Biochemist: The target is a GST N-terminal domain-containing protein from Chlorophyta, and the binder is a 72-residue minibinder.

Target: MAESLDTCLASATEPIVIFSYAGCPFCRKVEGALAEAKLPFKVIDFDADLDDGQTVHNEIHAKHKQKSVPLVFVKGKFIGGCNDGPEEWMGTMPLLKSGKLAAML

Starting design: MIIIESKNRILLISDYGEVFEFTPKGIYFLFEGEMMVFKSKEELREKVKKIKEDEEYRRKYREFIEEIEKNL

Folding the sequences together gives this model.
């Protein structure tokens, strides 16, 4: 089966999905913050967890206009990266701190 | 504590927001908001030893530190 953004999102039972790479400081910050908040999430590392992570990464970049990891989804909706995103409301950390991320669950 | 084991990568996430990552490319440790990179297990052992010298840190992070040490 070919790996795609949709198959990756469908594979998660958790409502929060984080796409990442090894050694990414902002990825680790998001992961740590969500764990501290006790919110359920799945990490998908493009290299460690996928056979063709570059294709999935390119798909996300093309669809959502963000290349840099972390690339975060809540119930299939793109919410941006660590601190911001392509739209003003985006950013995992500000959404978490305001309570809006938890409200989306 | 969350433990995520992938092909050639181990990711440990504490309940306090600390994150340890062991990969073929390097050892990464987000501790107290600062990302540290270790090029060898020896460098990591020295950092862990210093963390354990603070009794409050040792007690707070006991389970997390023990899990890191299993990979040394």
């Amino acid at each position: 089966m070919a790996e795609s953004l949709d198959t990756c999102l469908a594979s998660a039972t958790e409502p929060i999905v984080i796409f990442s790479y090894a050694g990414c400081p902002f990825c680790r910050k998001v992961e740590g913050a969500l764990a501290e908040a006790k919110l359920p999430f799945k990490v998908i590392d493009f290299d460690a967890d996928l056979d063709d992570g570059q294709t999935v990464h390119n798909e996300i970049h093309a669809k959502h206009k963000q290349k840099s990891v972390p690339l975060v989804f809540v119930k299939g909706k793109f919410i941006g990266g660590c601190n911001d995103g392509p739209e003003e409301w985006m950013g995992t950390m500000p959404l978490l701190k305001s309570g809006k991320l938890a409200a989306m669950l | 504590m969350i433990i995520i084991e992938s092909k050639n990568r181990i990711l440990l996430i504490s309940d306090y927001g600390e994150v340890f990552e062991f990969t073929p490319k390097g050892i990464y440790f987000l501790f107290e908001g600062e990302m540290m990179v270790f090029k060898s297990k020896e460098e990591l052992r020295e950092k862990v030893k210093k963390i354990k010298e603070d009794e409050e840190y040792r007690r707070k992070y006991r389970e997390f530190i023990e899990e890191i040490e299993k990979n040394l």

How does this design sit?

Structural biologist: All structures and binding effects here are computed, not measured. The binder lays a five-stranded sheet against the target. Its Leu11, Val19, Glu21, Leu30 and Met35 surround Arg28 on a target helix. Its Ile2, Ile4 and Ile13 meet the target strand bearing Phe41 and Val43, while its Arg9 pairs with the target's Asp45 and Asp49.

Biochemist: What does R9Q+E21R do to the binder?

Structural biologist: Predicted affinity is far lower. Gln9 lacks both of Arg9's salt bridges. Arg21 pairs with the target's Asp45, but loses Glu21's hydrogen bond to the target's Gly23 backbone and brings positive charge beside Arg28, formerly a salt-bridge partner. Either substitution could be responsible.

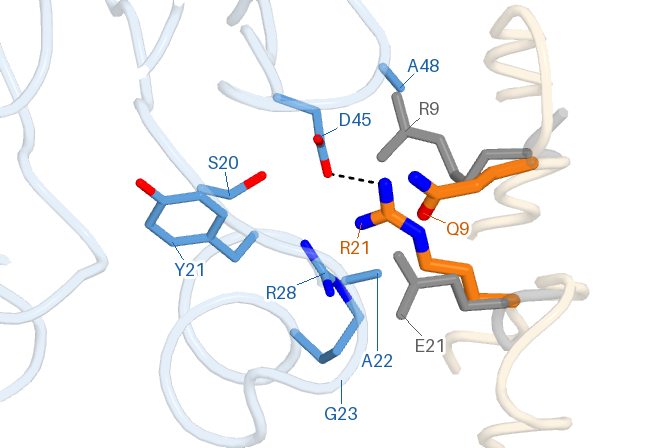
R9Q+E21R near target Arg28, Asp45 and Ala48, with old side chains gray, new ones orange and target residues blue. Only one of the repeated predictions is pictured each time, with dashes for its possible hydrogen bonds; the discussion ignores those that don't recur across predictions.

Biochemist: And D15S+E21M?

Structural biologist: It scores far below the start, with no reliable pose. The binder's loop residue Asp15 only grazed the target's Glu36, so I suspect methionine, which cannot reproduce Glu21's polar bonds.

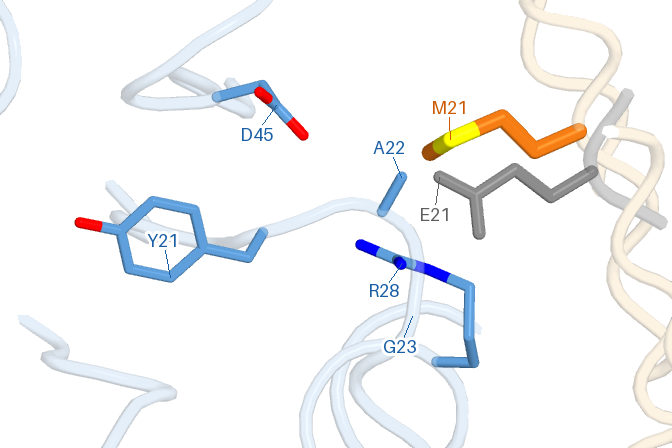
E21M near target Gly23, Arg28 and Asp45.

Biochemist: What about D15H+Y28I?

Structural biologist: This is predicted to diminish binding sharply, and the placement is again uncertain. The binder's Tyr28 rested on the target's Gly23. Isoleucine may cover that spot less well than a flat ring, though His15 could also matter.

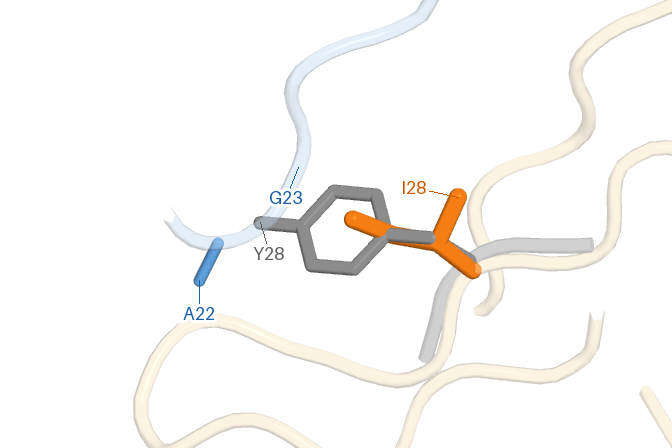
Y28I, laid onto the earlier pose, near target Ala22 and Gly23.

Biochemist: How does L11A+D15E fare?

Structural biologist: Predicted affinity is lower. Alanine scarcely reaches the target's Arg28, where Leu11 packed, and Glu15 makes no lasting contact. The pose shifts, rearranging the first strand's contacts, perhaps because leucine helped seat the sheet.

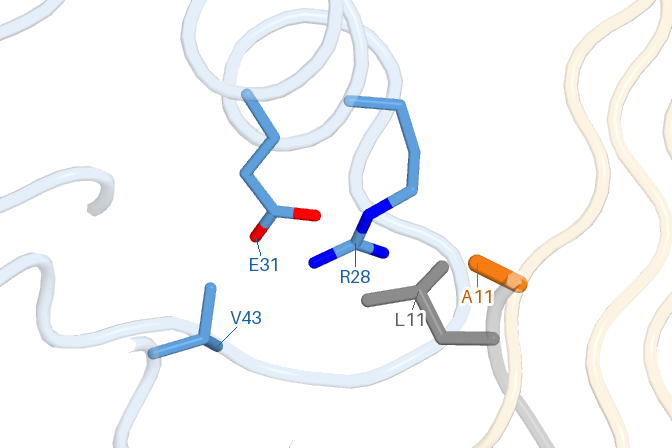
L11A near target Arg28, Glu31 and Val43.

Biochemist: And I13V+S14M?

Structural biologist: The variant scores below the start. Valine, one carbon shorter, keeps the target's Glu31 but loses its Phe41, and Met14 only brushes the target helix. The lost hydrophobic contact is a plausible cause.

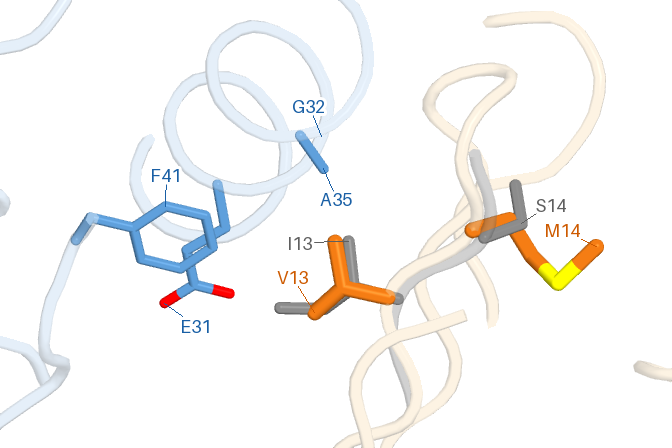
I13V+S14M near target Glu31, Ala35 and Phe41.

Biochemist: What happens with E21D?

Structural biologist: Predicted affinity is much lower. Aspartate still pairs with the target's Arg28, but loses the Gly23 hydrogen bond and Ala22 packing. The binder's Arg9 also lets go of the target's Asp49. The charge is unchanged, so reach seems important.

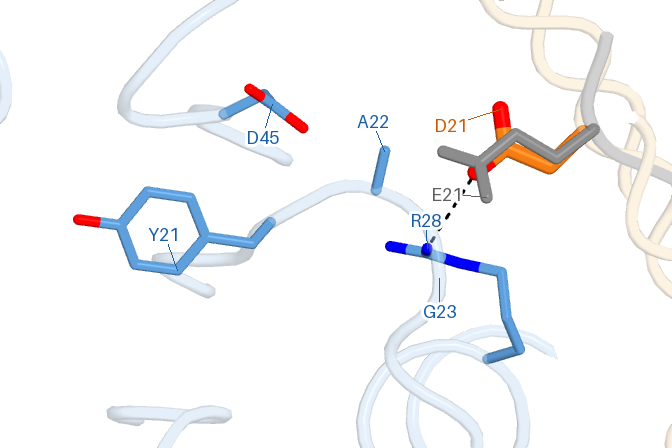
E21D near target Ala22, Gly23 and Arg28.

Biochemist: And L11Y?

Structural biologist: It is predicted to diminish binding greatly. Tyrosine keeps the target's Arg28, adds Val43 and hydrogen-bonds to Asp45. However, the binder's Arg9 loses its bridge to that aspartate, and its Ser6 leaves the target's Ala48. The larger ring may gain contacts at its neighbours' expense.

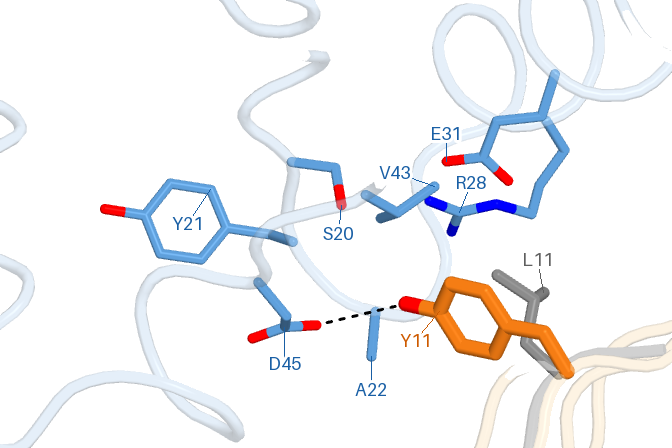
L11Y near target Arg28, Val43 and Asp45.

Biochemist: What about E21Q+M35D?

Structural biologist: It scores about level with the start, which remains the running best. Gln21 trades glutamate's contacts for a hydrogen bond to the target's Arg28. Asp35 stays on the target's Pro25, as methionine did, and now supplies the salt bridge to Arg28. One substitution may offset the other.

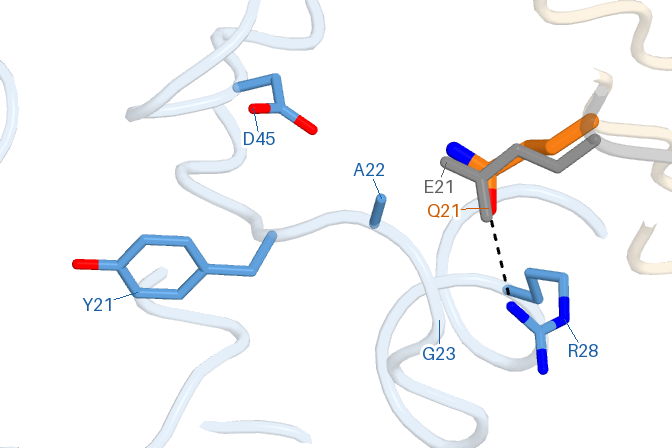
E21Q near target Gly23, Arg28 and Asp45.

Biochemist: And M35W?

Structural biologist: This is predicted to boost binding, and it becomes the running best. Tryptophan keeps methionine's contacts with the target's Pro25 and Arg28 and extends over Gly23 and Cys24. A broad ring probably suits this glycine- and proline-lined surface. The binder's Lys25 also gains a salt bridge to the target's Asp47.

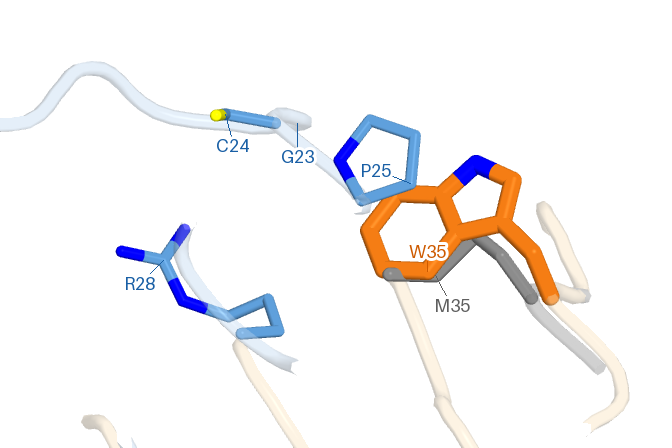
M35W near target Gly23, Cys24, Pro25 and Arg28.

Biochemist: From there, what does W35M+V37I do?

Structural biologist: Predicted affinity is lower. Methionine gives up the target's Gly23 and Cys24, while binder position 37 has no stable contact either way. That fits the ring being useful.

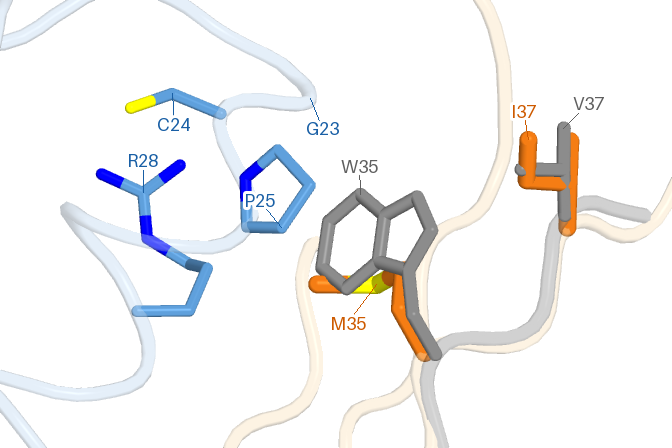
W35M+V37I with target Gly23, Cys24, Pro25 and Arg28.

Biochemist: And S14T+V19E?

Structural biologist: The pair scores far below the running best, without a dependable pose. The binder's Ser14 was peripheral, but its Val19 lay against the target's Arg28. Glutamate there may be too long, or repelled by the target's nearby Glu31.

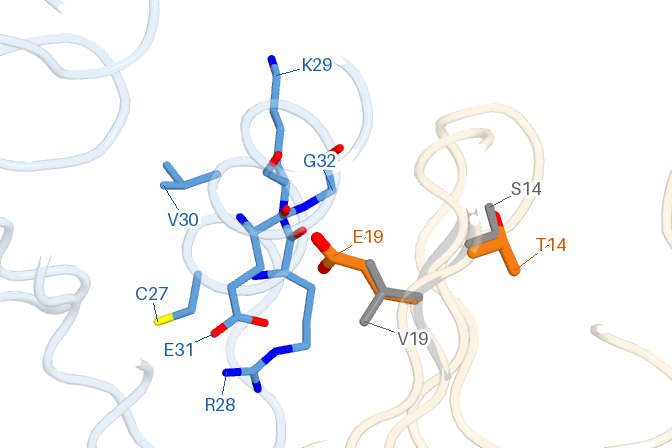
S14T+V19E, laid onto the earlier pose, with target Arg28, Glu31 and Gly32.

Biochemist: How about Y16F+V19I?

Structural biologist: Predicted affinity is far lower. Phe16, like tyrosine, just skims the target's Glu36. Ile19 keeps the target's Arg28 and adds Gly32, while the binder's Leu30 loses the target's Lys29. Crowding is possible, but the contacts hardly explain so large a drop.

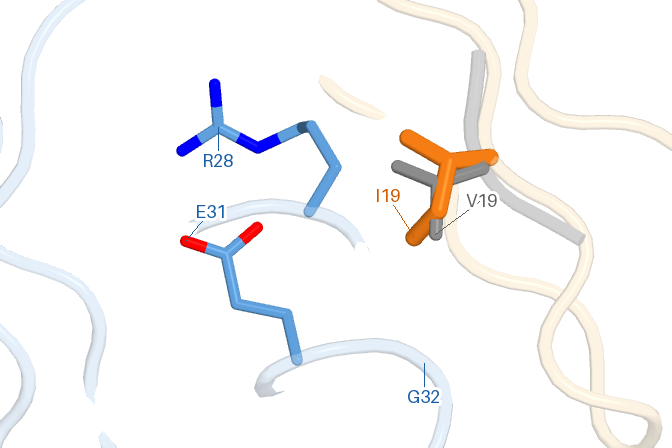
V19I near target Arg28, Glu31 and Gly32.

Biochemist: And E34K?

Structural biologist: Predicted affinity is essentially unchanged, so it is not kept. Neither side chain steadily touches the target, which probably explains why reversing the charge matters little.

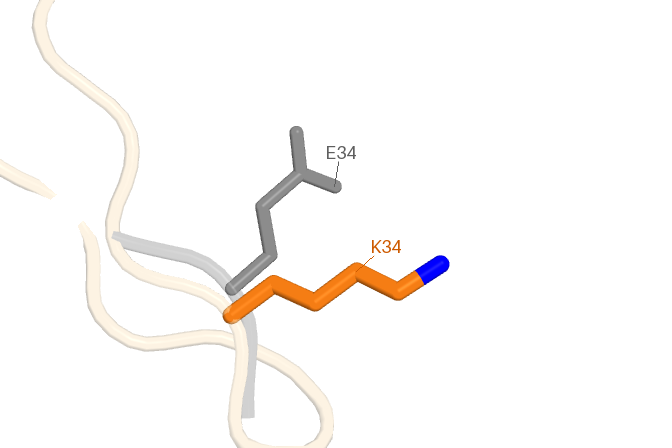
E34K, with no target residue close enough to draw.

Biochemist: What does I13L+L30D do?

Structural biologist: It is predicted to diminish binding. Leu13 keeps the target's Glu31 and Phe41 and adds Ala35. Asp30, though, gives up leucine's packing on the target's Arg28 and barely reaches Lys29, making it the likelier cause.

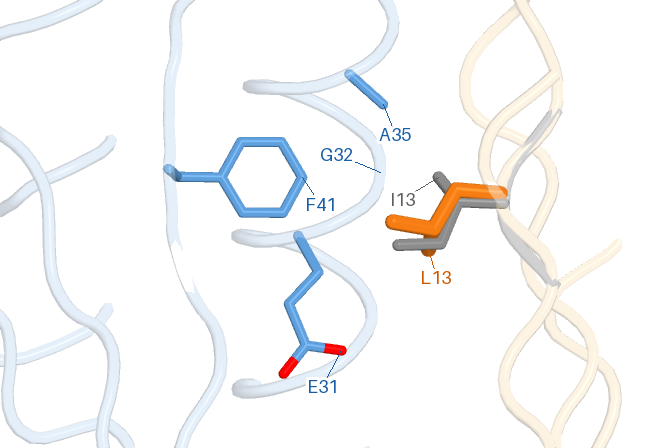
I13L near target Glu31, Ala35 and Phe41.

Biochemist: And L30E?

Structural biologist: It scores below the running best. An acid might seem suited to the target's Arg28 and Lys29, yet glutamate holds neither. Leucine probably serves better by packing against their hydrocarbon stems.

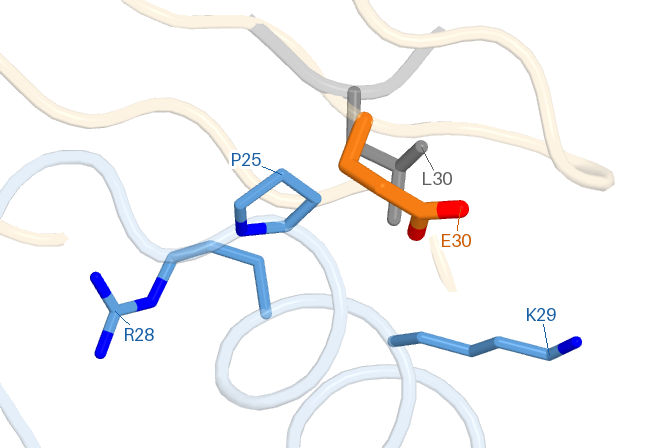
L30E near target Pro25, Arg28 and Lys29.

Biochemist: What about V19T+V48I?

Structural biologist: Predicted affinity is higher, making this the running best. Threonine, similar in size to valine, stays on the target's Arg28. Position 48, in a binder helix, makes no lasting target contact before or after. The binder's Lys7 newly packs on the target's Ala48, but the contacts do not show which substitution helps.

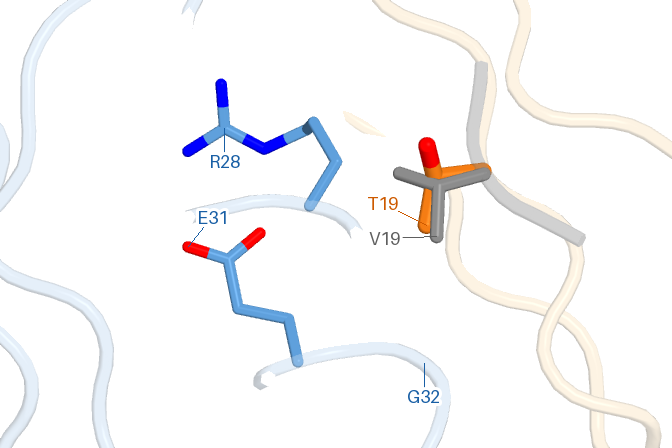
V19T near target Arg28, Glu31 and Gly32.

Biochemist: And W35F+R59E?

Structural biologist: It scores about even with the running best and is not carried forward. Phenylalanine loses the target's Arg28 but still covers Gly23, Cys24 and Pro25. Binder position 59 stays clear of the target, so a smaller ring appears sufficient.

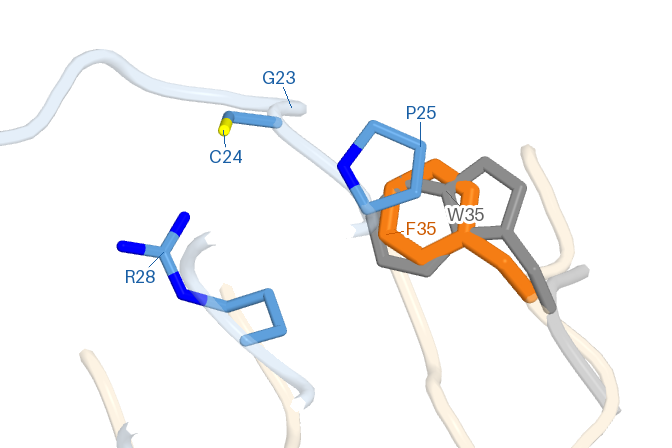
W35F near target Gly23, Cys24, Pro25 and Arg28.

Biochemist: Which design comes out best overall?

Structural biologist: The one carrying V19T+M35W+V48I. Its predicted affinity is far higher than the start's, and its interface is modelled with confidence.

Final design: MIIIESKNRILLISDYGETFEFTPKGIYFLFEGEWMVFKSKEELREKIKKIKEDEEYRRKYREFIEEIEKNL

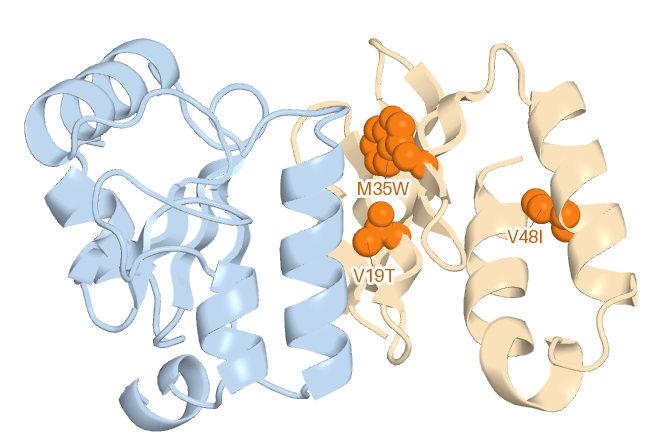
The final complex, with the target pale blue, the binder pale orange and the substituted side chains as orange spheres.

Biochemist: So what does this target want from a binder?

Structural biologist: The predictions favor a snug enclosure around the target's Arg28: leucines at binder positions 11 and 30, a compact threonine or valine at 19, and Glu21 reaching both that arginine and the target's Gly23 backbone. They favor an aromatic ring at binder position 35 over the target's Gly23, Cys24 and Pro25, and a hydrophobic side chain at 13 long enough to meet the target's Phe41. The best design also keeps its Tyr28 on the target's Gly23 and its Arg9 between the target's Asp45 and Asp49, though neither is tested alone.

In the binder, the predictions argue against shortening Glu21, putting tyrosine at 11 or placing an acid at 30. On evidence from paired substitutions, they also disfavor shrinking 11 or 13 and enlarging 19. Extra contacts appear to help little when they displace existing ones.